# Antibody edits against a DUF1904 domain-containing protein from Vagococcus

The binder covered a mostly helical surface of this Vagococcus DUF1904 domain-containing protein. One part was an acidic stretch running through a short loop, next to a tryptophan. The other was a helical face of lysines, tyrosine and small polar side chains. All structures and effects on binding described here were computational calls from a modelled interface, and none was measured.

Target sequence: MPRFIFKNIPVDEVKKLSQELVAKSAEIIDCPEDWITFEHIENKIFFQQTEVTSDSIFLEISWFKRSQDVQDKLATYLYNTLNTTYNQEKEITLIFNTLEEANYYEDGKNFI

Starting antibody Fv: VH: EVKLHQSGAELVNPGASVKISCKAPGYDIIIYYREWVKQRPGHGLEWIGEIESHKGKTNYNEKFKDKATFTADTSSNTAYMQLSSLTSDDSAVYYCAKGIFDYWGQGTTVTVSS VL: DIELTQSPSSMYASLGERVTITCKASQDIKHDLNWFQQKPGKSPKTLIYHANGLEDGVPSRFSGSGSGQDYSLIISSLEFEDMGIYYCLQDREFPLTFGGGTKLELK

Predicted structure:
């Protein structure tokens, strides 16, 4: 169920990353690979009237939470991979959004 | 704390098979990825392969694909490795680990008699 | 297969000494390098994940560094409990491969 939500990355690069990241991310999270989705979002980022969209990568992960240890390992992997991919030229922000099973519905049923 | 518990030591004849179990604690936490590692005296560590137990997907080190067979029972949170056609080269300590190797079993010593 | 070459294969060091163990990969493994410690009769224990991440519960005197093909494990000030065998592992591609090990002994 983990959703990797990329902001400020071109769609065809998110497509490439979806293949590059899935195997290791699935092992770190400890879930089947086909539970992980990769999403692309267009956005704009401003700092006091100045647009800084192109200066940074924003990755949000929405998931049913694992231990902090697992989260830290996934964060380290994703940071190292993205930082290398962009030749250390982008500011990278990772945010983890915890889903509650009672608040998550598929086909009209929550996951409790 | 995740604990992996492996089955006990095995003393077996050449040509036999052995099946090593690797049970994870509790049914509250399913462990999907299990790794298998071989260690012989005076030799380092060798990766045998892995199983993802939800789909039964396996990845074997080519060196062991005719030696080892992985299975898993998700309902009991247990992975298995069967070693076949045993020879003296198969005498070793065998470890299971959680994917990413953050938790290891205690090891299972297999001794193939001469 | 990706070959990992550890150096040194064995070494002696004094308490309080800074220890560096290296692991060279036969190709770029993009930080997919882990470090383990194994004490006699025990299972391996993870120290460092992803080249530079410190495993929970591991003393802060341990650190990892490197990129590309060249990686290091550093013990900033050796303690008696740090004796054992150290292994690197790459998990960039199958088959996963371990380095040959580095035996660390007290001088």
């Amino acid at each position: 169920m983990p959703r990797f939500i990329f902001k400020n990355i071109p769609v065809d690069e998110v497509k490439k990353l979806s293949q590059e990241l899935v195997a290791k991310s699935a092992e770190i999270i400890d879930c089947p690979e086909d539970w992980i989705t990769f999403e692309h979002i267009e956005n704009k980022i401003f700092f006091q009237q100045t647009e800084v969209t192109s200066d940074s990568i924003f990755l949000e992960i929405s998931w049913f939470k694992r231990s902090q240890d697992v989260q830290d390992k996934l964060a380290t992997y994703l940071y190292n991979t993205l930082n290398t991919t962009y030749n250390q030229e982008k500011e990278i922000t990772l945010i983890f959004n915890t889903l509650e099973e009672a608040n998550y519905y598929e086909d009209g049923k929550n996951f409790i | 704390e995740v604990k992996l518990h492996q089955s006990g030591a095995e003393l077996v004849n050449p040509g036999a098979s052995v099946k090593i179990s690797c049970k994870a604690p509790g049914y509250d936490i399913i462990i999907y990825y299990r790794e298998w590692v071989k260690q012989r005296p005076g030799h380092g560590l060798e990766w045998i392969g892995e199983i993802e137990s939800h789909k039964g997907k396996t990845n074997y080190n080519e060196k062991f694909k005719d030696k080892a067979t992985f299975t898993a029972d998700t309902s009991s949170n247990t992975a298995y490795m069967q070693l076949s056609s045993l020879t003296s080269d198969d005498s070793a300590v065998y470890y299971c680990a959680k994917g990413i190797f953050d938790y290891w079993g205690q090891g299972t010593t297999v001794t193939v008699s001469s | 297969d990706i070959e990992l070459t550890q150096s040194p294969s064995s070494m002696y060091a004094s308490l309080g000494e800074r220890v560096t163990i290296t692991c060279k990969a036969s190709q770029d493994i993009k930080h997919d390098l882990n470090w383990f410690q194994q004490k006699p009769g025990k299972s391996p224990k993870t120290l460092i994940y992803h080249a530079n991440g410190l495993e929970d519960g591991v003393p802060s005197r341990f650190s990892g560094s490197g990129s590309g093909q060249d990686y290091s494990l550093i013990i900033s000030s050796l303690e008696f409990e740090d004796m054992g065998i150290y292994y690197c592992l790459q998990d960039r591609e199958f088959p996963l491969t371990f380095g040959g090990g580095t035996k660390l002994e007290l001088k």

Numbering is sequential along each chain and follows no antibody scheme. Binder residues carry VH or VL, and unprefixed residues belong to the target. Each design was built on, and compared with, the best one so far, called the reference.

## Design 1: VH Y33M and VL G53H

The prediction was that VH Y33M with VL G53H greatly weakened binding. VH Tyr33, in CDR-H1, had lain against Ala26, Glu27, Asp30 and Cys31, hydrogen bonding to Asp30 and the Cys31 backbone. VL Gly53 had only grazed Thr76. The edited binder could not be placed reliably. Losing the tyrosine's ring and hydroxyl was a plausible cause, though the added histidine may have contributed.

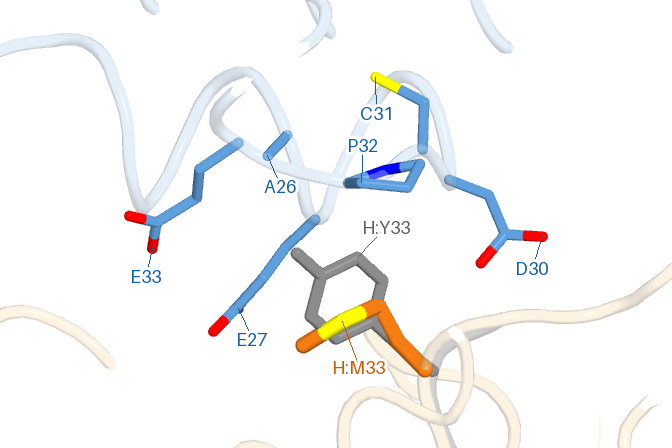
VH Y33M near target Ala26, Glu27 and Asp30 to Glu33, with the old side chain gray, the new one orange and target residues blue. Throughout, dashed lines are the polar contacts of just the one model drawn; some don't hold up in repeat predictions, and the text doesn't count them.

## Design 2: VL D32N and R92K

VL D32N and R92K, applied to the reference, yielded a binder predicted to be about equivalent. The CDR-L1 salt bridge from VL Asp32 to Lys24 became a hydrogen bond, while VL Lys92 lost the arginine's faint contact with Glu20. A charge at VL 32 therefore seemed dispensable. Neither edit was kept.

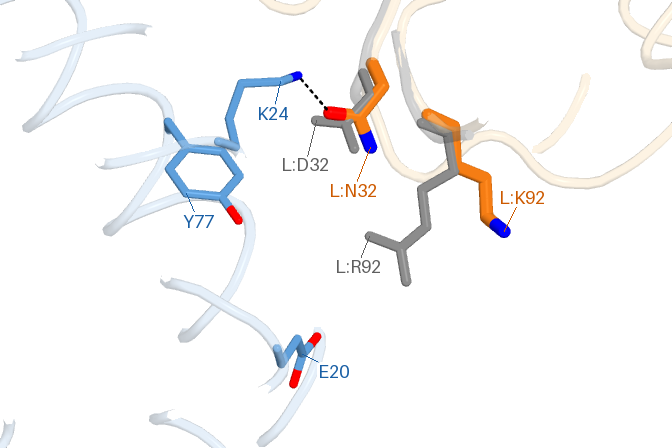
VL D32N and R92K with target Glu20, Lys24 and Tyr77.

## Design 3: VH I30V, VH I100L and VL Y49D

Carrying VH I30V, VH I100L and VL Y49D, the binder formed a weaker predicted interaction than the reference. VH 30 remained marginal to Asp30. In CDR-H3, VH Leu100 kept Glu27 and Ile28 but exchanged Lys73 for Lys24. The framework residue VL Tyr49 had covered Lys73 and Thr76, whereas aspartate reached only Lys73. Its opposite charge may have been poor compensation for a broad ring.

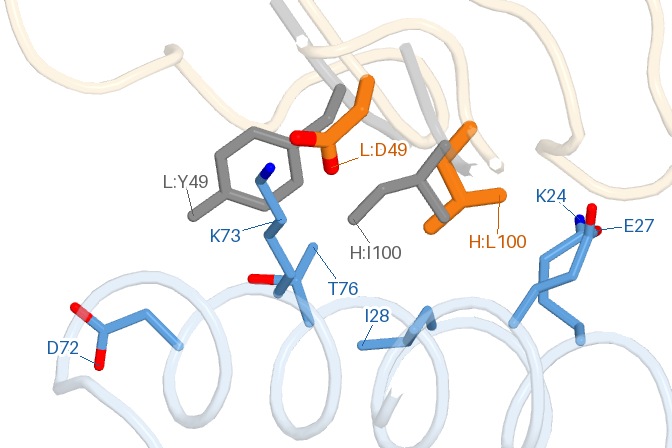
VH I100L and VL Y49D among target Lys24, Glu27, Ile28, Asp72, Lys73 and Thr76.

## Design 4: VH Y33G, E35P and E50V

The VH Y33G, E35P and E50V form was predicted to grip the target far less tightly, and no dependable bound arrangement emerged. VH Glu35 and VH Glu50 had sat near the like-charged Glu27, so removing them might have eased repulsion. Any benefit was presumably overwhelmed by losing VH Tyr33 again, or by proline distorting the domain.

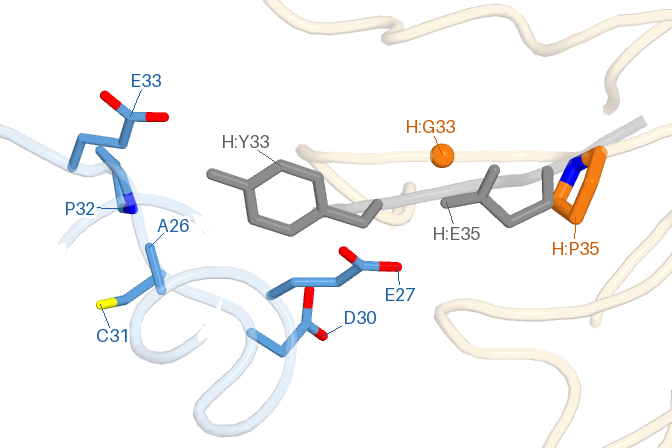
VH Y33G and E35P near target Ala26, Glu27 and Asp30 to Glu33.

## Design 5: VH H54Y, VH G99S and VL E55D

Modelling suggested that VH H54Y, VH G99S and VL E55D left binding about unchanged. VH Tyr54, in CDR-H2, added Trp35 to the histidine's contact with Pro32, and VH Ser99 gained a hydrogen bond to the Glu27 backbone. VL Asp55 preserved both the salt bridge to Lys73 and the unfavorable proximity to Asp69. VH Tyr33 lost Ala26. The new contacts brought no net gain, and the starting design remained the reference.

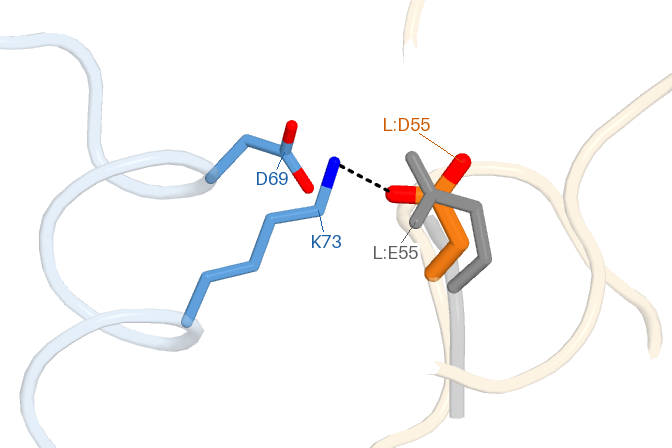
VL E55D beside target Asp69 and Lys73.

## Design 6: VH R34Y and D102G

Introducing VH R34Y and D102G gave a binder computed to be on a par with the reference. VH 34 had no stable target contact in either form. Glycine at VH 102 removed a salt bridge to Lys73 but also a like-charge approach to Asp69, and these effects may have cancelled. VH Glu52 also left Pro32. The edits were set aside.

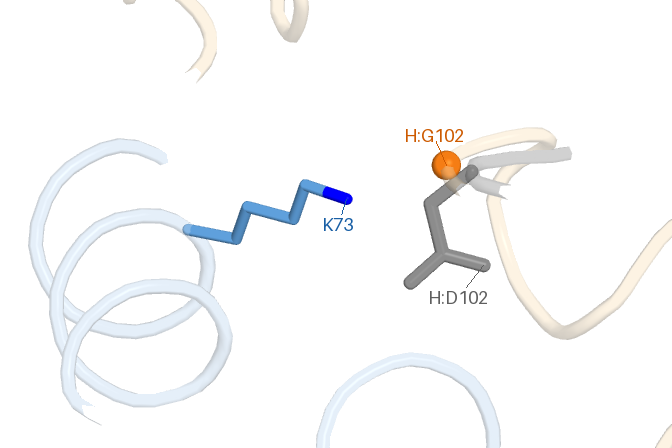
VH D102G beside target Lys73.

## Design 7: VH I30P, VL H31M and VL L96W

With VH I30P, VL H31M and VL L96W, the modelled interaction was stronger than that of the reference. VH Pro30 still only brushed Asp30, and VL Met31 kept the contact with Asn80. VL Trp96, in CDR-L3, reached Glu27, where leucine had made no lasting contact. Elsewhere, VH His54 gained Trp35 and VH Lys55 gained Pro32, while VH Lys98 left Asp30. The large indole may have filled a gap, although no edit was tested alone. All three were carried forward.

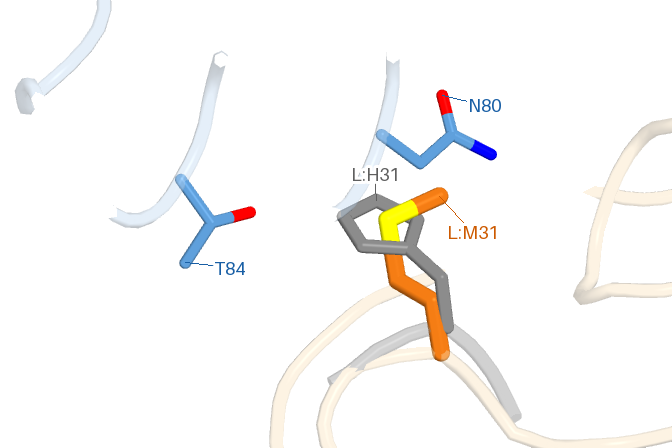
VL H31M with target Asn80 and Thr84.

## Design 8: VH I100K, VL H50F and VL F94R

The VH I100K, VL H50F and VL F94R variant was expected to hold the target less tightly. VH Lys100 lost the contact with Lys73 and brought a positive charge near Lys24. VL Phe50, in CDR-L2, kept Tyr77 and the backbone hydrogen bond to Asn80 but traded Thr76 for Lys24 and Ile28. VL Arg94 gained a salt bridge to Glu27. Repulsion from Lys24, and lost CDR-H2 contacts with Pro32 and Trp35, may have outweighed that gain.

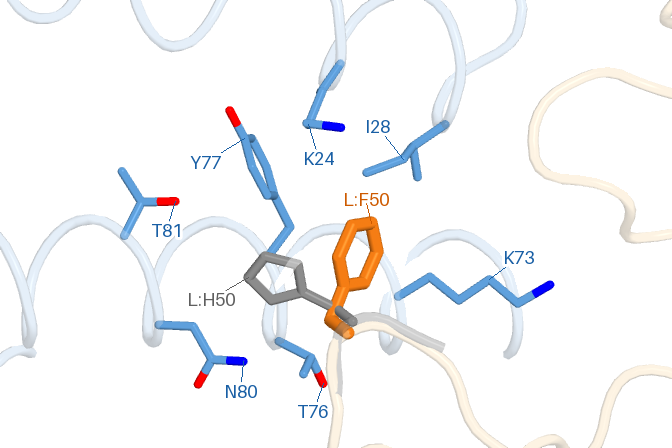
VL H50F among target Lys24, Ile28, Lys73, Thr76, Tyr77, Asn80 and Thr81.

## Design 9: VH G99R, VL D32V and VL H50Y

The computed effect of VH G99R, VL D32V and VL H50Y was weaker binding. VH Arg99 formed a salt bridge to Glu27, which glycine had hardly reached. VL Val32 replaced the Lys24 salt bridge with nonpolar contact to Lys24 and Tyr77. VL Tyr50 spread toward Lys24, Ile28 and Lys73, leaving Thr76. Meanwhile, VH Tyr33 lost Ala26, Glu27 and its hydrogen bond to Cys31, suggesting that the added bulk had displaced an important anchor.

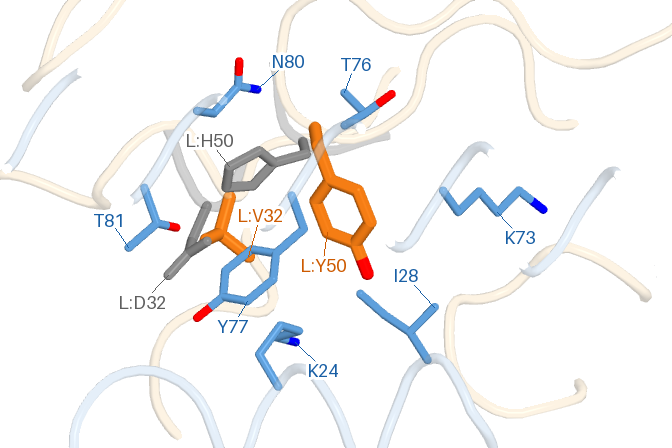
VL H50Y and D32V among target Lys24, Ile28, Lys73, Thr76, Tyr77, Asn80 and Thr81.

## Design 10: VL D32H and Y49P

VL D32H and Y49P together yielded a looser predicted binder. VL His32 gave up the Lys24 salt bridge and leaned on Tyr77. VL Pro49 lost both Lys73 and Thr76, and neighboring VL His50 also left Thr76. As in design 3, replacing VL Tyr49 uncovered this threonine, which suggested that the ring mattered.

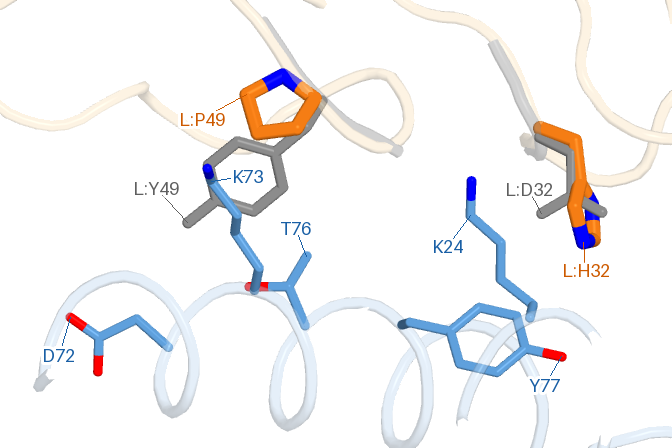
VL Y49P and D32H with target Lys24, Asp72, Lys73, Thr76 and Tyr77.

## Design 11: VH D102G and VL E55D

Bearing VH D102G and VL E55D, the binder roughly matched the reference in predicted strength. VH Gly102 again shed both the attraction to Lys73 and the repulsion from Asp69, while VL Asp55 kept its bridge to Lys73. VH Lys98 gained a salt bridge to Asp30, but VH His54, VH Lys55 and VH Ile100 lost some contact. One acidic partner for Lys73 appeared sufficient. Design 7 remained the reference.

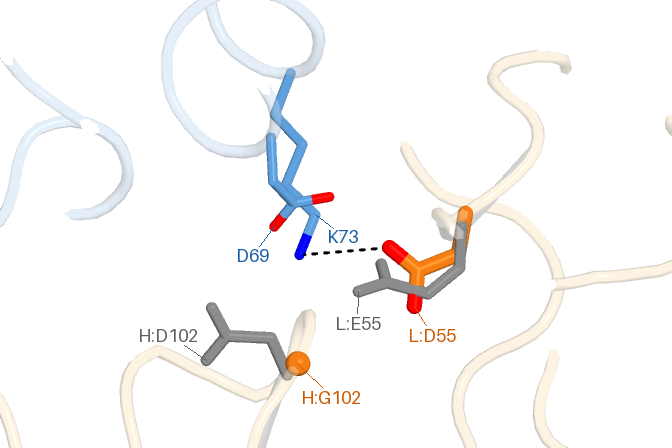
VL E55D and VH D102G beside target Asp69 and Lys73.

## Design 12: VH H54V, K55R and I100F

The VH H54V, K55R and I100F form gripped the target about as tightly in the model. VH Val54 kept Pro32 but lost Trp35, and VH Arg55 kept the Asp34 salt bridge but lost Pro32. VH Phe100 retained Ile28 and Lys73 while leaving Glu27. The thinner contacts did not explain the level outcome, and the edits were not retained.

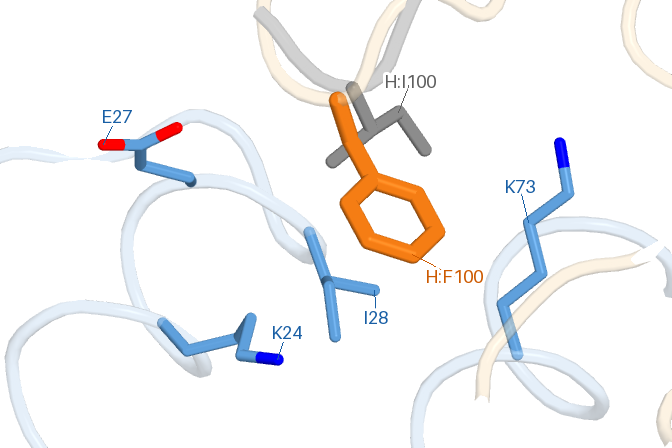
VH I100F with target Lys24, Glu27, Ile28 and Lys73.

## Design 13: VH K55Y and VL K30R

The prediction for VH K55Y with VL K30R was stronger binding. VH Tyr55 exchanged the Asp34 salt bridge for a hydrogen bond and rested against both Pro32 and Asp34. In CDR-L1, VL Lys30 had scarcely reached Glu20, whereas arginine formed a salt bridge with it and a hydrogen bond to Thr85. A ring suits the proline surface, and a guanidinium group can serve several acceptors, so either edit may have helped. Both entered the reference.

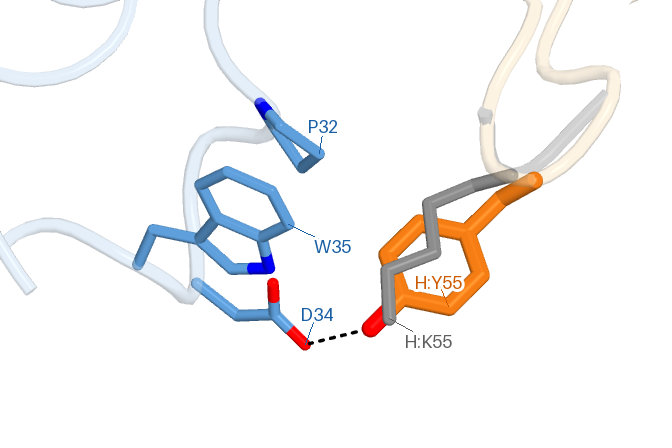
VH K55Y against target Pro32, Asp34 and Trp35.

## Design 14: VH I29V and F101L

Applied to the new reference, VH I29V and F101L produced a binder predicted to be tighter. Neither position had a persistent target contact before or after. Nearby, VH Lys98 gained a salt bridge to Asp30, VH Ile100 shifted from Lys73 to Lys24, and VH Asp102 moved against Lys73 and away from Asp69. VH Tyr33 lost its packing against Asp30. The smaller side chains may have let the loops resettle, but the contacts gave no firm explanation. Both edits were kept.

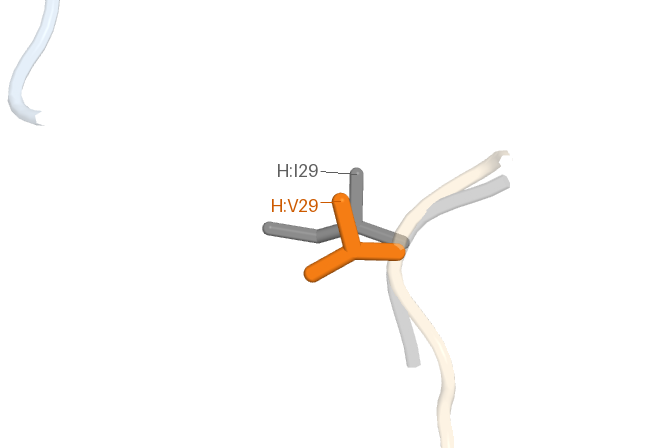
VH I29V, with no target residue close enough to be drawn.

## Design 15: VH E52F and VL N52S

Carrying VH E52F and VL N52S, the binder made a weaker computed interaction than the reference. VH Phe52 added Cys31 to the existing Pro32 contact, but VH Tyr32 lost its packing with Cys31, Pro32 and Trp35. The shorter VL Ser52 lost the hydrogen bond to Asn80. Crowding at the target loop, the missing bond, or both could have been responsible.

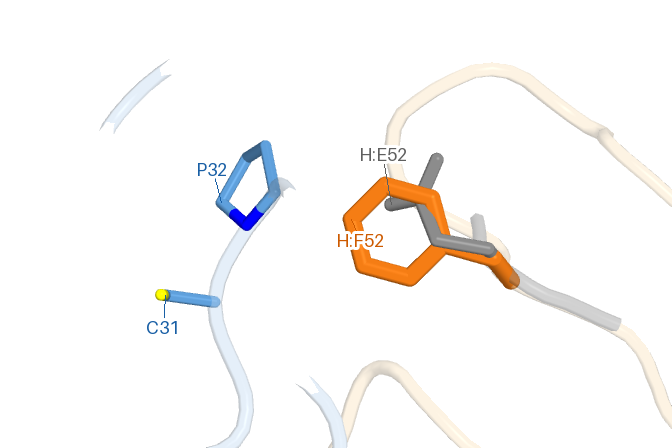
VH E52F against target Cys31 and Pro32.

## Design 16: VH H54Y, VH I100P and VL D32Y

The VH H54Y, VH I100P and VL D32Y form was predicted to grip the target more tightly. VH Tyr54 extended from Pro32 to Trp35, and VH Pro100 kept Ile28 while exchanging Lys24 for Glu27. VL Tyr32 gave up the Lys24 salt bridge, lay against Lys24 and Tyr77, and hydrogen bonded to Tyr77. The bridge from VH Lys98 to Asp30 also disappeared.

Tyrosine at VL 32 combined packing with a hydrogen bond, which neither valine nor histidine had done, and proline may have stiffened CDR-H3. VH H54Y had earlier appeared in a neutral design, so its share was uncertain. All three edits were carried forward.

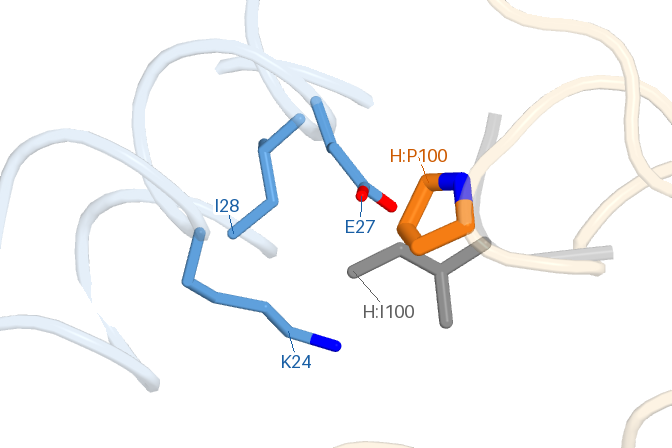
VH I100P with target Lys24, Glu27 and Ile28.

## Design 17: VH K57Y and VL H50L

Modelling indicated that VH K57Y with VL H50L weakened binding. VH Tyr57 lost the lysine's salt bridge to Glu33 and found no replacement. VL Leu50 touched Thr76 and Tyr77 but lost the histidine's packing and backbone hydrogen bond with Asn80. The hydrogen bonds from VL Asn52 to Asn80 and VL Arg30 to Thr85 also vanished, as did a salt bridge from VL Arg92 to Glu20. Loosening of this polar network probably contributed.

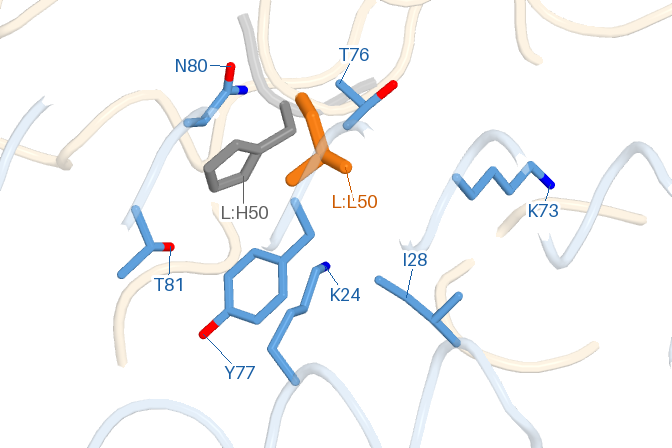
VL H50L among target Lys24, Ile28, Lys73, Thr76, Tyr77, Asn80 and Thr81.

## The overall best design

Design 16 was the best, with a confidently modelled interface and far stronger predicted binding than the start. It carried VH I29V, I30P, H54Y, K55Y, I100P and F101L, together with VL K30R, H31M, D32Y and L96W.

Final sequence: VH: EVKLHQSGAELVNPGASVKISCKAPGYDVPIYYREWVKQRPGHGLEWIGEIESYYGKTNYNEKFKDKATFTADTSSNTAYMQLSSLTSDDSAVYYCAKGPLDYWGQGTTVTVSS VL: DIELTQSPSSMYASLGERVTITCKASQDIRMYLNWFQQKPGKSPKTLIYHANGLEDGVPSRFSGSGSGQDYSLIISSLEFEDMGIYYCLQDREFPWTFGGGTKLELK

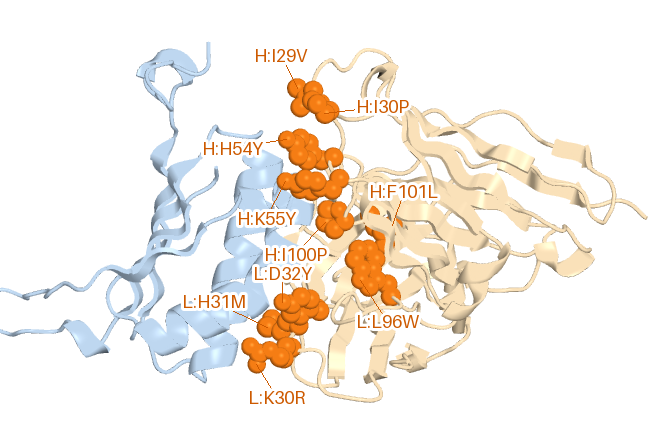
The final complex, with the target pale blue, the binder pale orange and side chains that differ from the start shown as orange spheres.

## What the predictions favored for this target

Because edits came in groups, preferences at single positions remained inferences. Over the surface from Ala26 to Trp35, the predictions favored tyrosines, which supplied both packing and hydrogen bonds. VH Tyr33 looked most important, supported by VH Tyr32 at Asp30 and by VH Tyr54 and VH Tyr55 around Pro32. Beside Glu27 and Ile28, they favored uncharged side chains such as VL Trp96 and VH Pro100.

On the helical face, they favored VL Tyr32 against Lys24 and Tyr77, VL Tyr49 over Lys73 and Thr76, and VL His50 and VL Asn52 at Asn80. The favored charge pairs were VL Arg30 with Glu20, VH Lys57 with Glu33, and an acid such as VL Glu55 with Lys73. VL Asp91 also retained its salt bridge to Lys24.

The predictions disfavored designs that replaced VH Tyr33, VL Tyr49 or VL His50, put lysine at VH 100 near Lys24, or crowded the target loop with phenylalanine at VH 52. Both designs that added an arginine salt bridge to Glu27 were predicted to bind more weakly, so a new contact was best weighed against those it displaced.